# Side-chain fit in a nanobody against a cyanobacterial response regulator

A lone cysteine sits on a helix near the C-terminus of the target, a response regulator from Cyanophyceae. The binding site runs from that helix across nearby strands and loops to the N-terminal tail.

Target sequence: MSASPRLQILLIEDNLAEARLLQEILKGSPKENFAFNHVQRLGDALTVLEKGEKFDIILLDLTLPDSQGLNSLPKLQSHPQNLPIIVLTHYQDEELALEAVRQGAQDYLVKRDVSLDILLRSLHYAIQRHCLARELARKIRP

Starting nanobody: QVQLVESGGGLVQPGRSLRLSCAASGYTFIIIIWAWYRQAPGKQRELVASISVFGNTDYADSVKGRFTISRDNGKNTVYLQMNSLKPEDTAVYYCNVYPSDYWGQGTQVTVSS

Predicted structure:
């Protein structure tokens, strides 16, 4: 039983050490809890979403055993939950990460540079930007 | 300056219902998580229910099936529908926003014959 409200994260990352590090960084938050569902493959992420498990945000490594380049992004974006996505990248892949943002990811983070403050800010702003975009789309609908 | 104002508390008989509201003013961003807490005399404050901006809810075991949290983003307001009230639900109920950690002043709910 949680004493604090939770943000629910779908973490899609095939590197177990990097996934663990992100989870440990977020444990440092003094006031927020985070619930993770960590999967190592795109297919597993899609299965979890299809089962109806609810999330607030996706953290996505573009380098997965079953996905190349940006192929994972449109498959995740098309799910009815319509979740904000932050891309996790290495320094050498920043151009690919920038293209993911052009295609609708809310942000990207270079894994080696992630700190608690950077990650919290990115999570919160990604949710804010995503919600504003959805609100504007509702108001423009005929 | 953010203010949270709870309303809807009162004295009710067991088995009856109340609907609590909490409105935020002075807030320019969408609230990511709304939460309701309660504190009975001599007890620690406990989380009752929470709802994320995407509608993901969580409930304390003691209120599951009886209480429903909801939110209206257009009014910057969260609600707690409390059905089948019991004397054990007697407490001051507080709304709270996460992660910014603003609190309302609380509204008293008393369930008694």
């Amino acid at each position: 039983m949680s004493a604090s409200p939770r943000l629910q994260i779908l973490l899609i990352e095939d590197n177990l050490a990097e996934a663990r590090l992100l989870q440990e960084i977020l444990k440092g938050s003094p006031k927020e809890n985070f619930a993770f569902n960590h999967v190592q493959r795109l297919g597993d992420a899609l299965t979890v979403l299809e089962k109806g498990e609810k999330f607030d945000i996706i953290l996505l490594d573009l380098t997965l055993p079953d996905s190349q380049g940006l192929n994972s992004l449109p498959k995740l974006q098309s799910h009815p939950q319509n979740l904000p996505i932050i891309v996790l990248t290495h320094y050498q892949d920043e151009e690919l990460a920038l293209e993911a943002v052009r295609q609708g990811a809310q942000d990207y983070l270079v894994k080696r540079d992630v700190s608690l403050d950077i990650l919290l800010r990115s999570l919160h702003y990604a949710i804010q930007r995503h919600c504003l975009a959805r609100e504007l789309a509702r108001k423009i609908r005929p | 300056q953010v203010q949270l104002v709870e309303s809807g508390g009162g004295l009710v008989q067991p088995g009856r219902s109340l609907r609590l509201s909490c409105a935020a003013s002075g807030y320019t961003f969408i609230i990511i998580i709304w939460a309701w807490y309660r504190q009975a005399p001599g007890k620690q404050r406990e989380l009752v229910a929470s709802i994320s901006v995407f509608g993901n809810t969580d409930y304390a075991d003691s209120v599951k099936g009886r209480f429903t949290i909801s939110r209206d983003n257009g009014k910057n307001t969260v609600y707690l529908q409390m059905n089948s009230l019991k004397p054990e639900d007697t407490a001051v109920y507080y709304c709270n926003v996460y992660p910014s950690d603003y609190w309302g002043q609380g509204t008293q709910v008393t369930v008694s014959s």

Every structure and binding effect described here is a prediction, not a measurement. Numbering is sequential along each chain rather than by an antibody scheme. Each step makes replacements in the incumbent, the best binder so far.

## Step 1: I to Y at position 33, F to Q at 54, Y to F at 98

Problem: Assume these replacements are introduced. Is binding predicted to drop?

Solution: Yes, it is predicted to drop, so the incumbent stays. Binder F54, in CDR2, lies against target D56, P84, I127, H130, C131 and R134. Glutamine hydrogen-bonds to R134 but loses P84, I127, H130 and C131. That lost packing may outweigh the new hydrogen bonds from binder Y33 to the backbone of target R6 and L7, although no single replacement can be blamed.

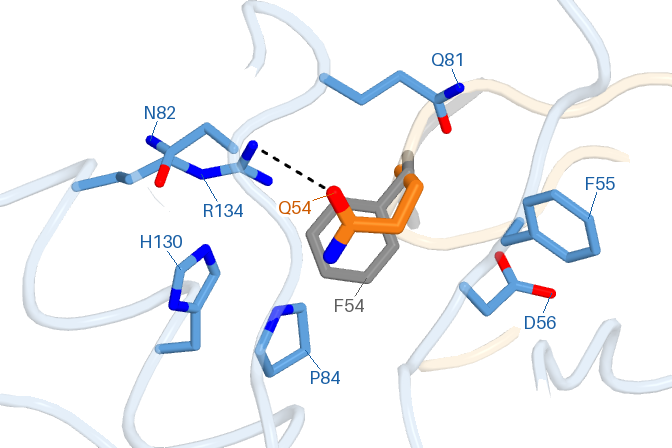
F to Q at position 54 near target D56, P84, H130 and R134, with the old side chain gray, the new one orange and target residues blue. Each close-up shows one of several predicted models, with close polar atoms joined by dashes; some don't hold up in repeat predictions, and the text doesn't count them.

## Step 2: S to P at position 50, S to N at 52, Y to D at 98

Problem: Are these predicted to make the binder stickier?

Solution: No, it is predicted to be far less sticky, and no reliable complex emerges. In the incumbent, binder S50 and Y98 touch target P5, while binder S52 hydrogen-bonds to target D56. Proline could distort the backbone, and aspartate removes an aromatic surface, but the cause is unresolved.

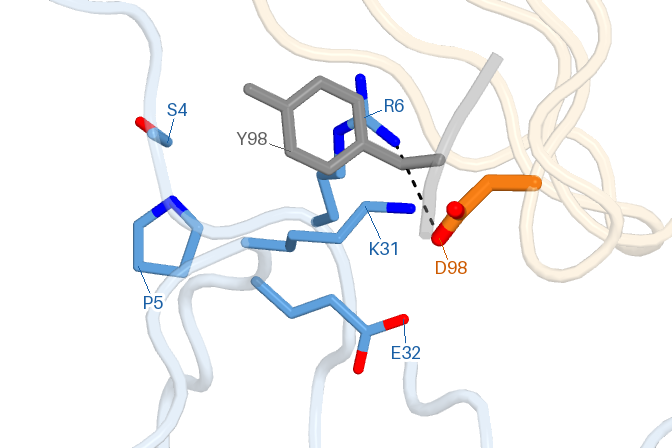
Y to D at position 98, near target P5 and K31.

## Step 3: I to R at position 32, I to L at 33, P to I at 99

Problem: Could you say whether the binder is now expected to attach better?

Solution: It is predicted to attach far less well, with no trustworthy placement. Binder I32, in CDR1, originally rests on target H124 and I127. A long, charged arginine may suit that spot poorly, though the other replacements could contribute.

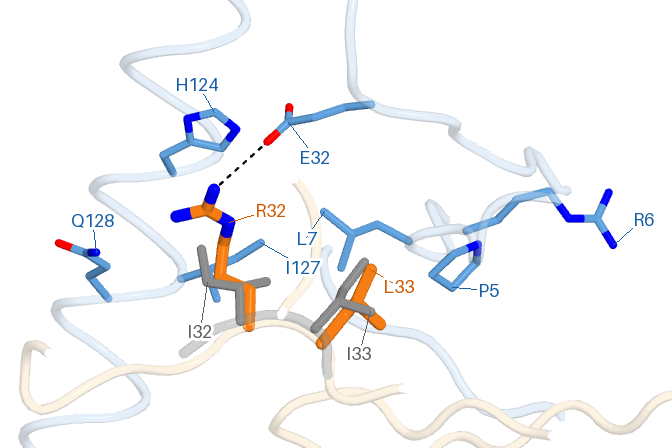
I to R at position 32 and I to L at 33, near target P5, L7, H124 and I127.

## Step 4: I to Y at position 30, F to Y at 54, N to M at 56

Problem: What do these do to the computed strength of the complex?

Solution: They weaken it in the prediction. Binder Y30 and Y54 both lose target C131, and Y54 also leaves I127 while gaining a hydrogen bond to H130. Binder M56 cannot reproduce asparagine's hydrogen bonds to target D56 and the backbone of F55. Any of these losses could matter.

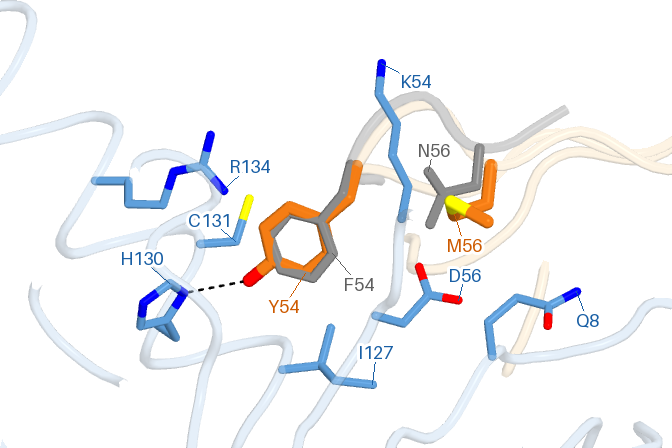
F to Y at position 54 and N to M at 56, near target K54, D56, H130 and C131.

## Step 5: I to L at position 33

Problem: Is this variant predicted to bind more weakly than the incumbent, or more strongly?

Solution: More strongly, by the prediction, and it becomes the incumbent. Leucine keeps target P5 and L7 and adds R6 and E32, while binder I32 gains target L7. Moving the branch point away from the backbone seems to improve the fit. Leucine alone therefore does not explain step 3.

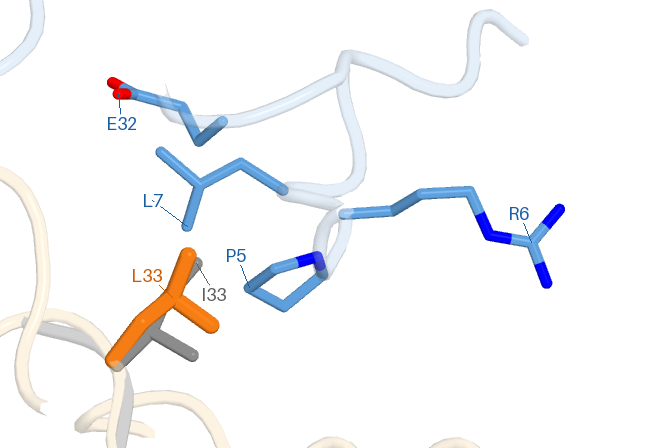
I to L at position 33, near target P5, R6, L7 and E32.

## Step 6: V to A at position 53

Problem: Assume this CDR2 replacement is made. Is binding predicted to fall?

Solution: No, it is predicted to rise, and alanine is carried forward. It still touches target C131, and binder framework residue N73 gains a hydrogen bond to target E135. The smaller side chain may let the nanobody settle better against the helix.

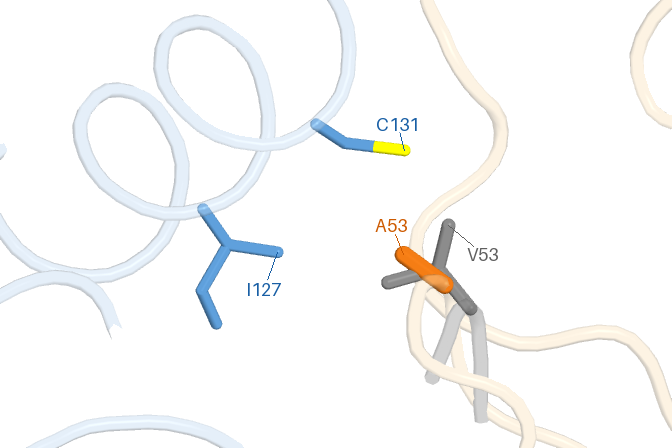
V to A at position 53, near target I127 and C131.

## Step 7: F to D at position 29

Problem: Is this expected to make the binder stickier?

Solution: No, predicted binding is about unchanged, so the incumbent remains. Aspartate touches target Q128 just as phenylalanine does. Tolerance of such different chemistry suggests that this CDR1 position asks little of its side chain.

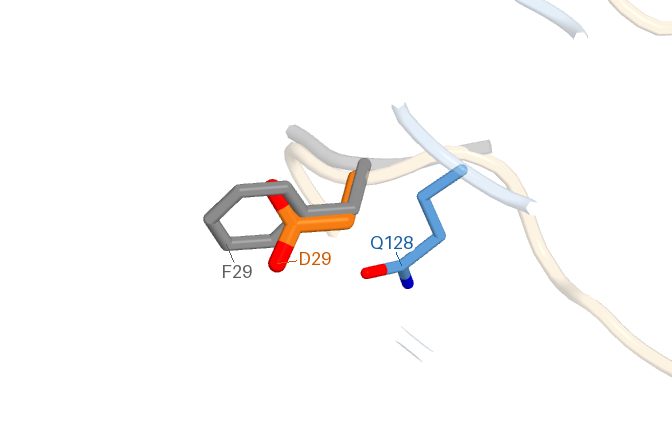
F to D at position 29, beside target Q128.

## Step 8: I to T at position 32

Problem: Is the binder predicted to attach better afterward?

Solution: No, it is predicted to attach less well. Isoleucine now spans target L7, H124, I127 and Q128. Threonine hydrogen-bonds to H124 but loses Q128, and binder Y37 loses its hydrogen bond to the backbone of target A3. A polar group seems a poor trade for hydrocarbon surface beside target L7 and I127.

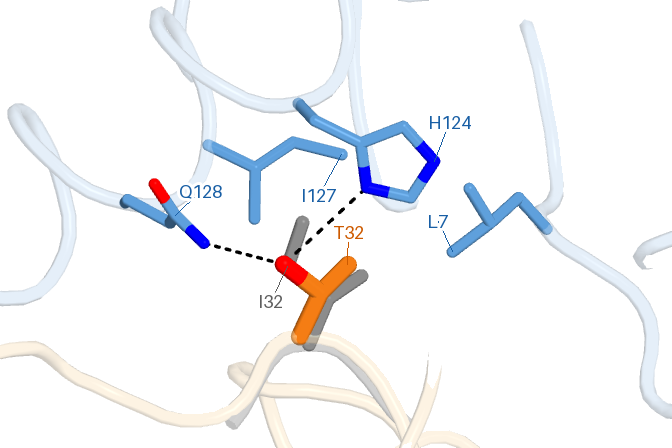
I to T at position 32, near target L7, H124, I127 and Q128.

## Step 9: I to F at position 32

Problem: What does this do to the modelled strength of the complex?

Solution: It is predicted to weaken it greatly. The ring keeps target L7 and I127 but loses H124 and Q128. In CDR3, binder Y98 parts from target K31, and binder P99 from target H124. Together with step 8, this suggests that the spot needs isoleucine's shape as well as its hydrophobicity.

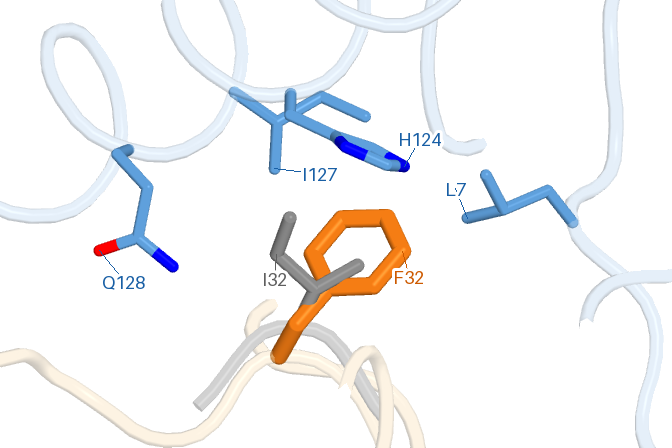
I to F at position 32, near target L7, H124, I127 and Q128.

## Step 10: L to M at position 33

Problem: Would this variant be expected to bind more weakly or more strongly?

Solution: Neither: the two are predicted to be roughly equal, and leucine stays. Methionine gives up target E32 but retains P5 and L7, which a flexible nonpolar chain of similar size apparently covers about equally well.

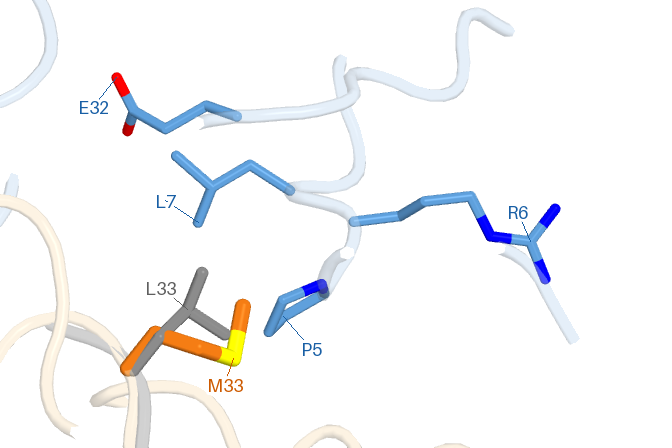
L to M at position 33, near target P5, L7 and E32.

## Step 11: F to M at position 29, S to T at 52, D to A at 58

Problem: Assume these are introduced together. Is binding predicted to drop?

Solution: No, it is predicted to rise, making this the incumbent. Binder M29 stays on target Q128. Binder T52 preserves the hydrogen bond to target D56 and adds packing on L7, plausibly through its extra methyl. Binder A58 gives up a salt bridge to target R6 and only grazes M1. Meanwhile, binder Y98 trades target P5 and K31 for N33 and a hydrogen bond to H124. The gain belongs to the set as a whole.

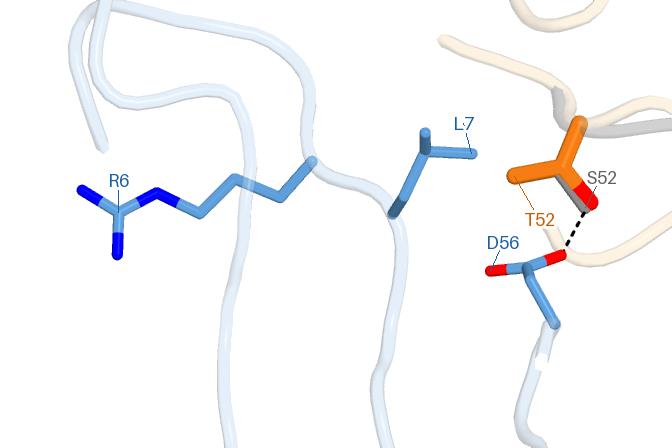
S to T at position 52, near target R6, L7 and D56.

## Step 12: M to I at position 29, I to T at 30, N to F at 56

Problem: Are these expected to make the binder stickier?

Solution: No, it is predicted to be far less sticky, with no dependable binding arrangement. Binder I30 packs against target C131 and L132, and threonine offers less nonpolar surface. Phenylalanine cannot supply the hydrogen bonds of binder N56. Both explanations are plausible, but neither is isolated.

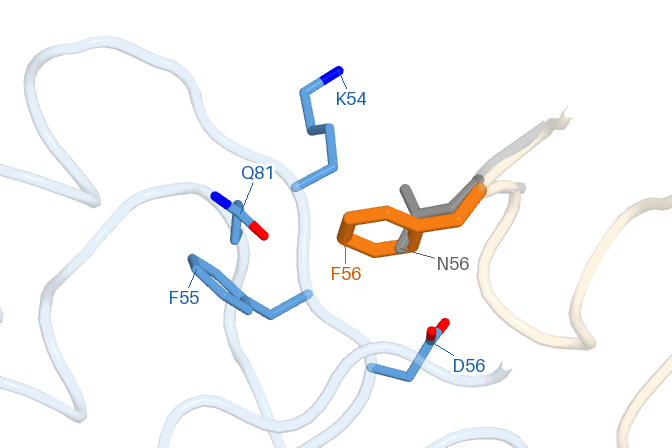
N to F at position 56 near target K54, F55 and D56, with the variant laid onto the earlier design's pose.

## Step 13: L to W at position 33

Problem: Could you say whether this binder is predicted to attach better than before?

Solution: It is predicted to attach less well. Tryptophan keeps target P5 but loses R6 and L7. Its broad, rigid ring system probably cannot settle where leucine and methionine fit.

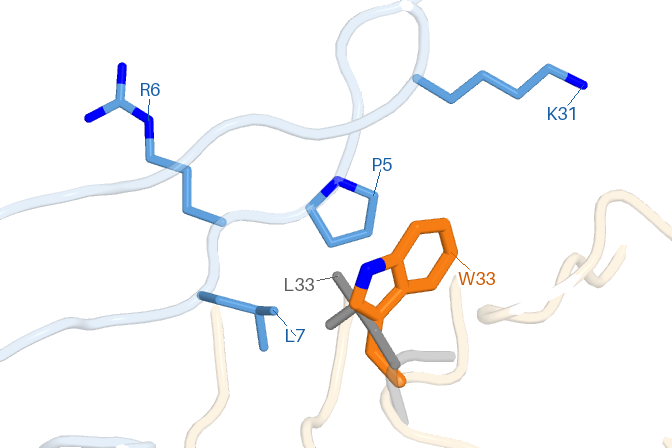
L to W at position 33, near target P5, R6 and L7.

## Step 14: N to Q at position 56

Problem: What does this do to the predicted strength of the complex?

Solution: The modelled complex is much weaker, and the nanobody sits differently. Binder N56 rests on target K54 and hydrogen-bonds to D56 and the backbone of F55. Glutamine ends up at target Y125 and Q128 instead. One extra methylene may put the amide out of register, and the variants in steps 4 and 12 also lack those bonds.

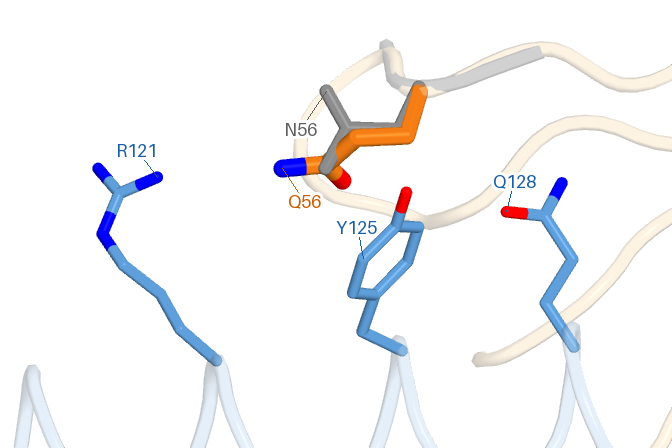
N to Q at position 56 near target R121, Y125 and Q128, with the old binder laid onto the new pose.

## Step 15: A to Q at position 53, Y to H at 98, D to Q at 101

Problem: Is this variant predicted to bind more weakly than the incumbent, or more strongly?

Solution: Far more weakly, by the prediction, and it cannot be placed reliably. The replacements add bulk beside target C131, shorten the side chain bonding to target H124, and remove binder D101's salt bridge to target K31. Their separate effects are unknown.

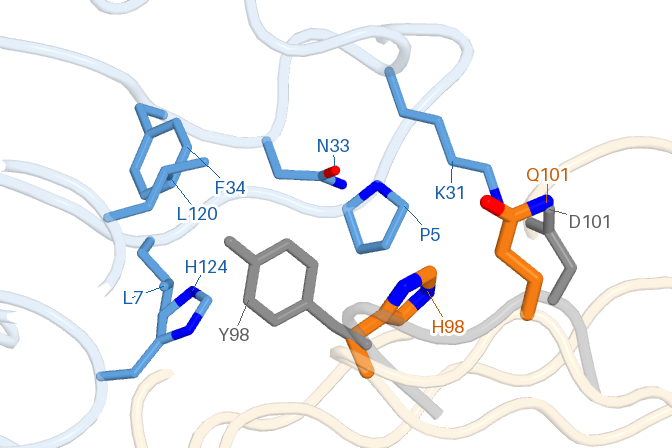
Y to H at position 98 and D to Q at 101 near target K31, N33 and H124, with the variant laid onto the earlier design's pose.

## The resulting design

The best design comes from step 11 and carries M29, L33, T52, A53 and A58. It is predicted to bind far better than the start, through a confidently modelled interface.

Final nanobody: QVQLVESGGGLVQPGRSLRLSCAASGYTMIIILWAWYRQAPGKQRELVASITAFGNTAYADSVKGRFTISRDNGKNTVYLQMNSLKPEDTAVYYCNVYPSDYWGQGTQVTVSS

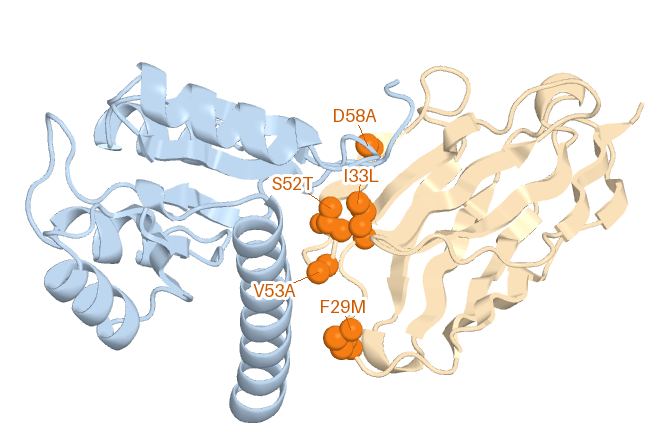
The whole final complex, with the target pale blue, the binder pale orange and side chains that differ from the start as orange spheres.

## What this target wants

The predictions favor closely fitted nonpolar side chains: isoleucine at binder position 32 against target L7 and I127, leucine or methionine at 33 against target P5 and L7, and small alanine at 53 beside target C131. Binder I30 and F54 also cover that helix and seem worth keeping, though they are replaced only in combinations.

Around target D56, the predictions favor short polar side chains: asparagine at binder position 56 and a hydroxyl at 52. Binder Y98 and D101 add polar links to target H124 and K31, of untested individual value. Binder position 29 is tolerant, and the salt bridge from 58 appears dispensable.

The predictions argue against bulky rings at binder positions 32 and 33, trading nonpolar packing for a hydrogen bond at 32, and lengthening the amide at 56.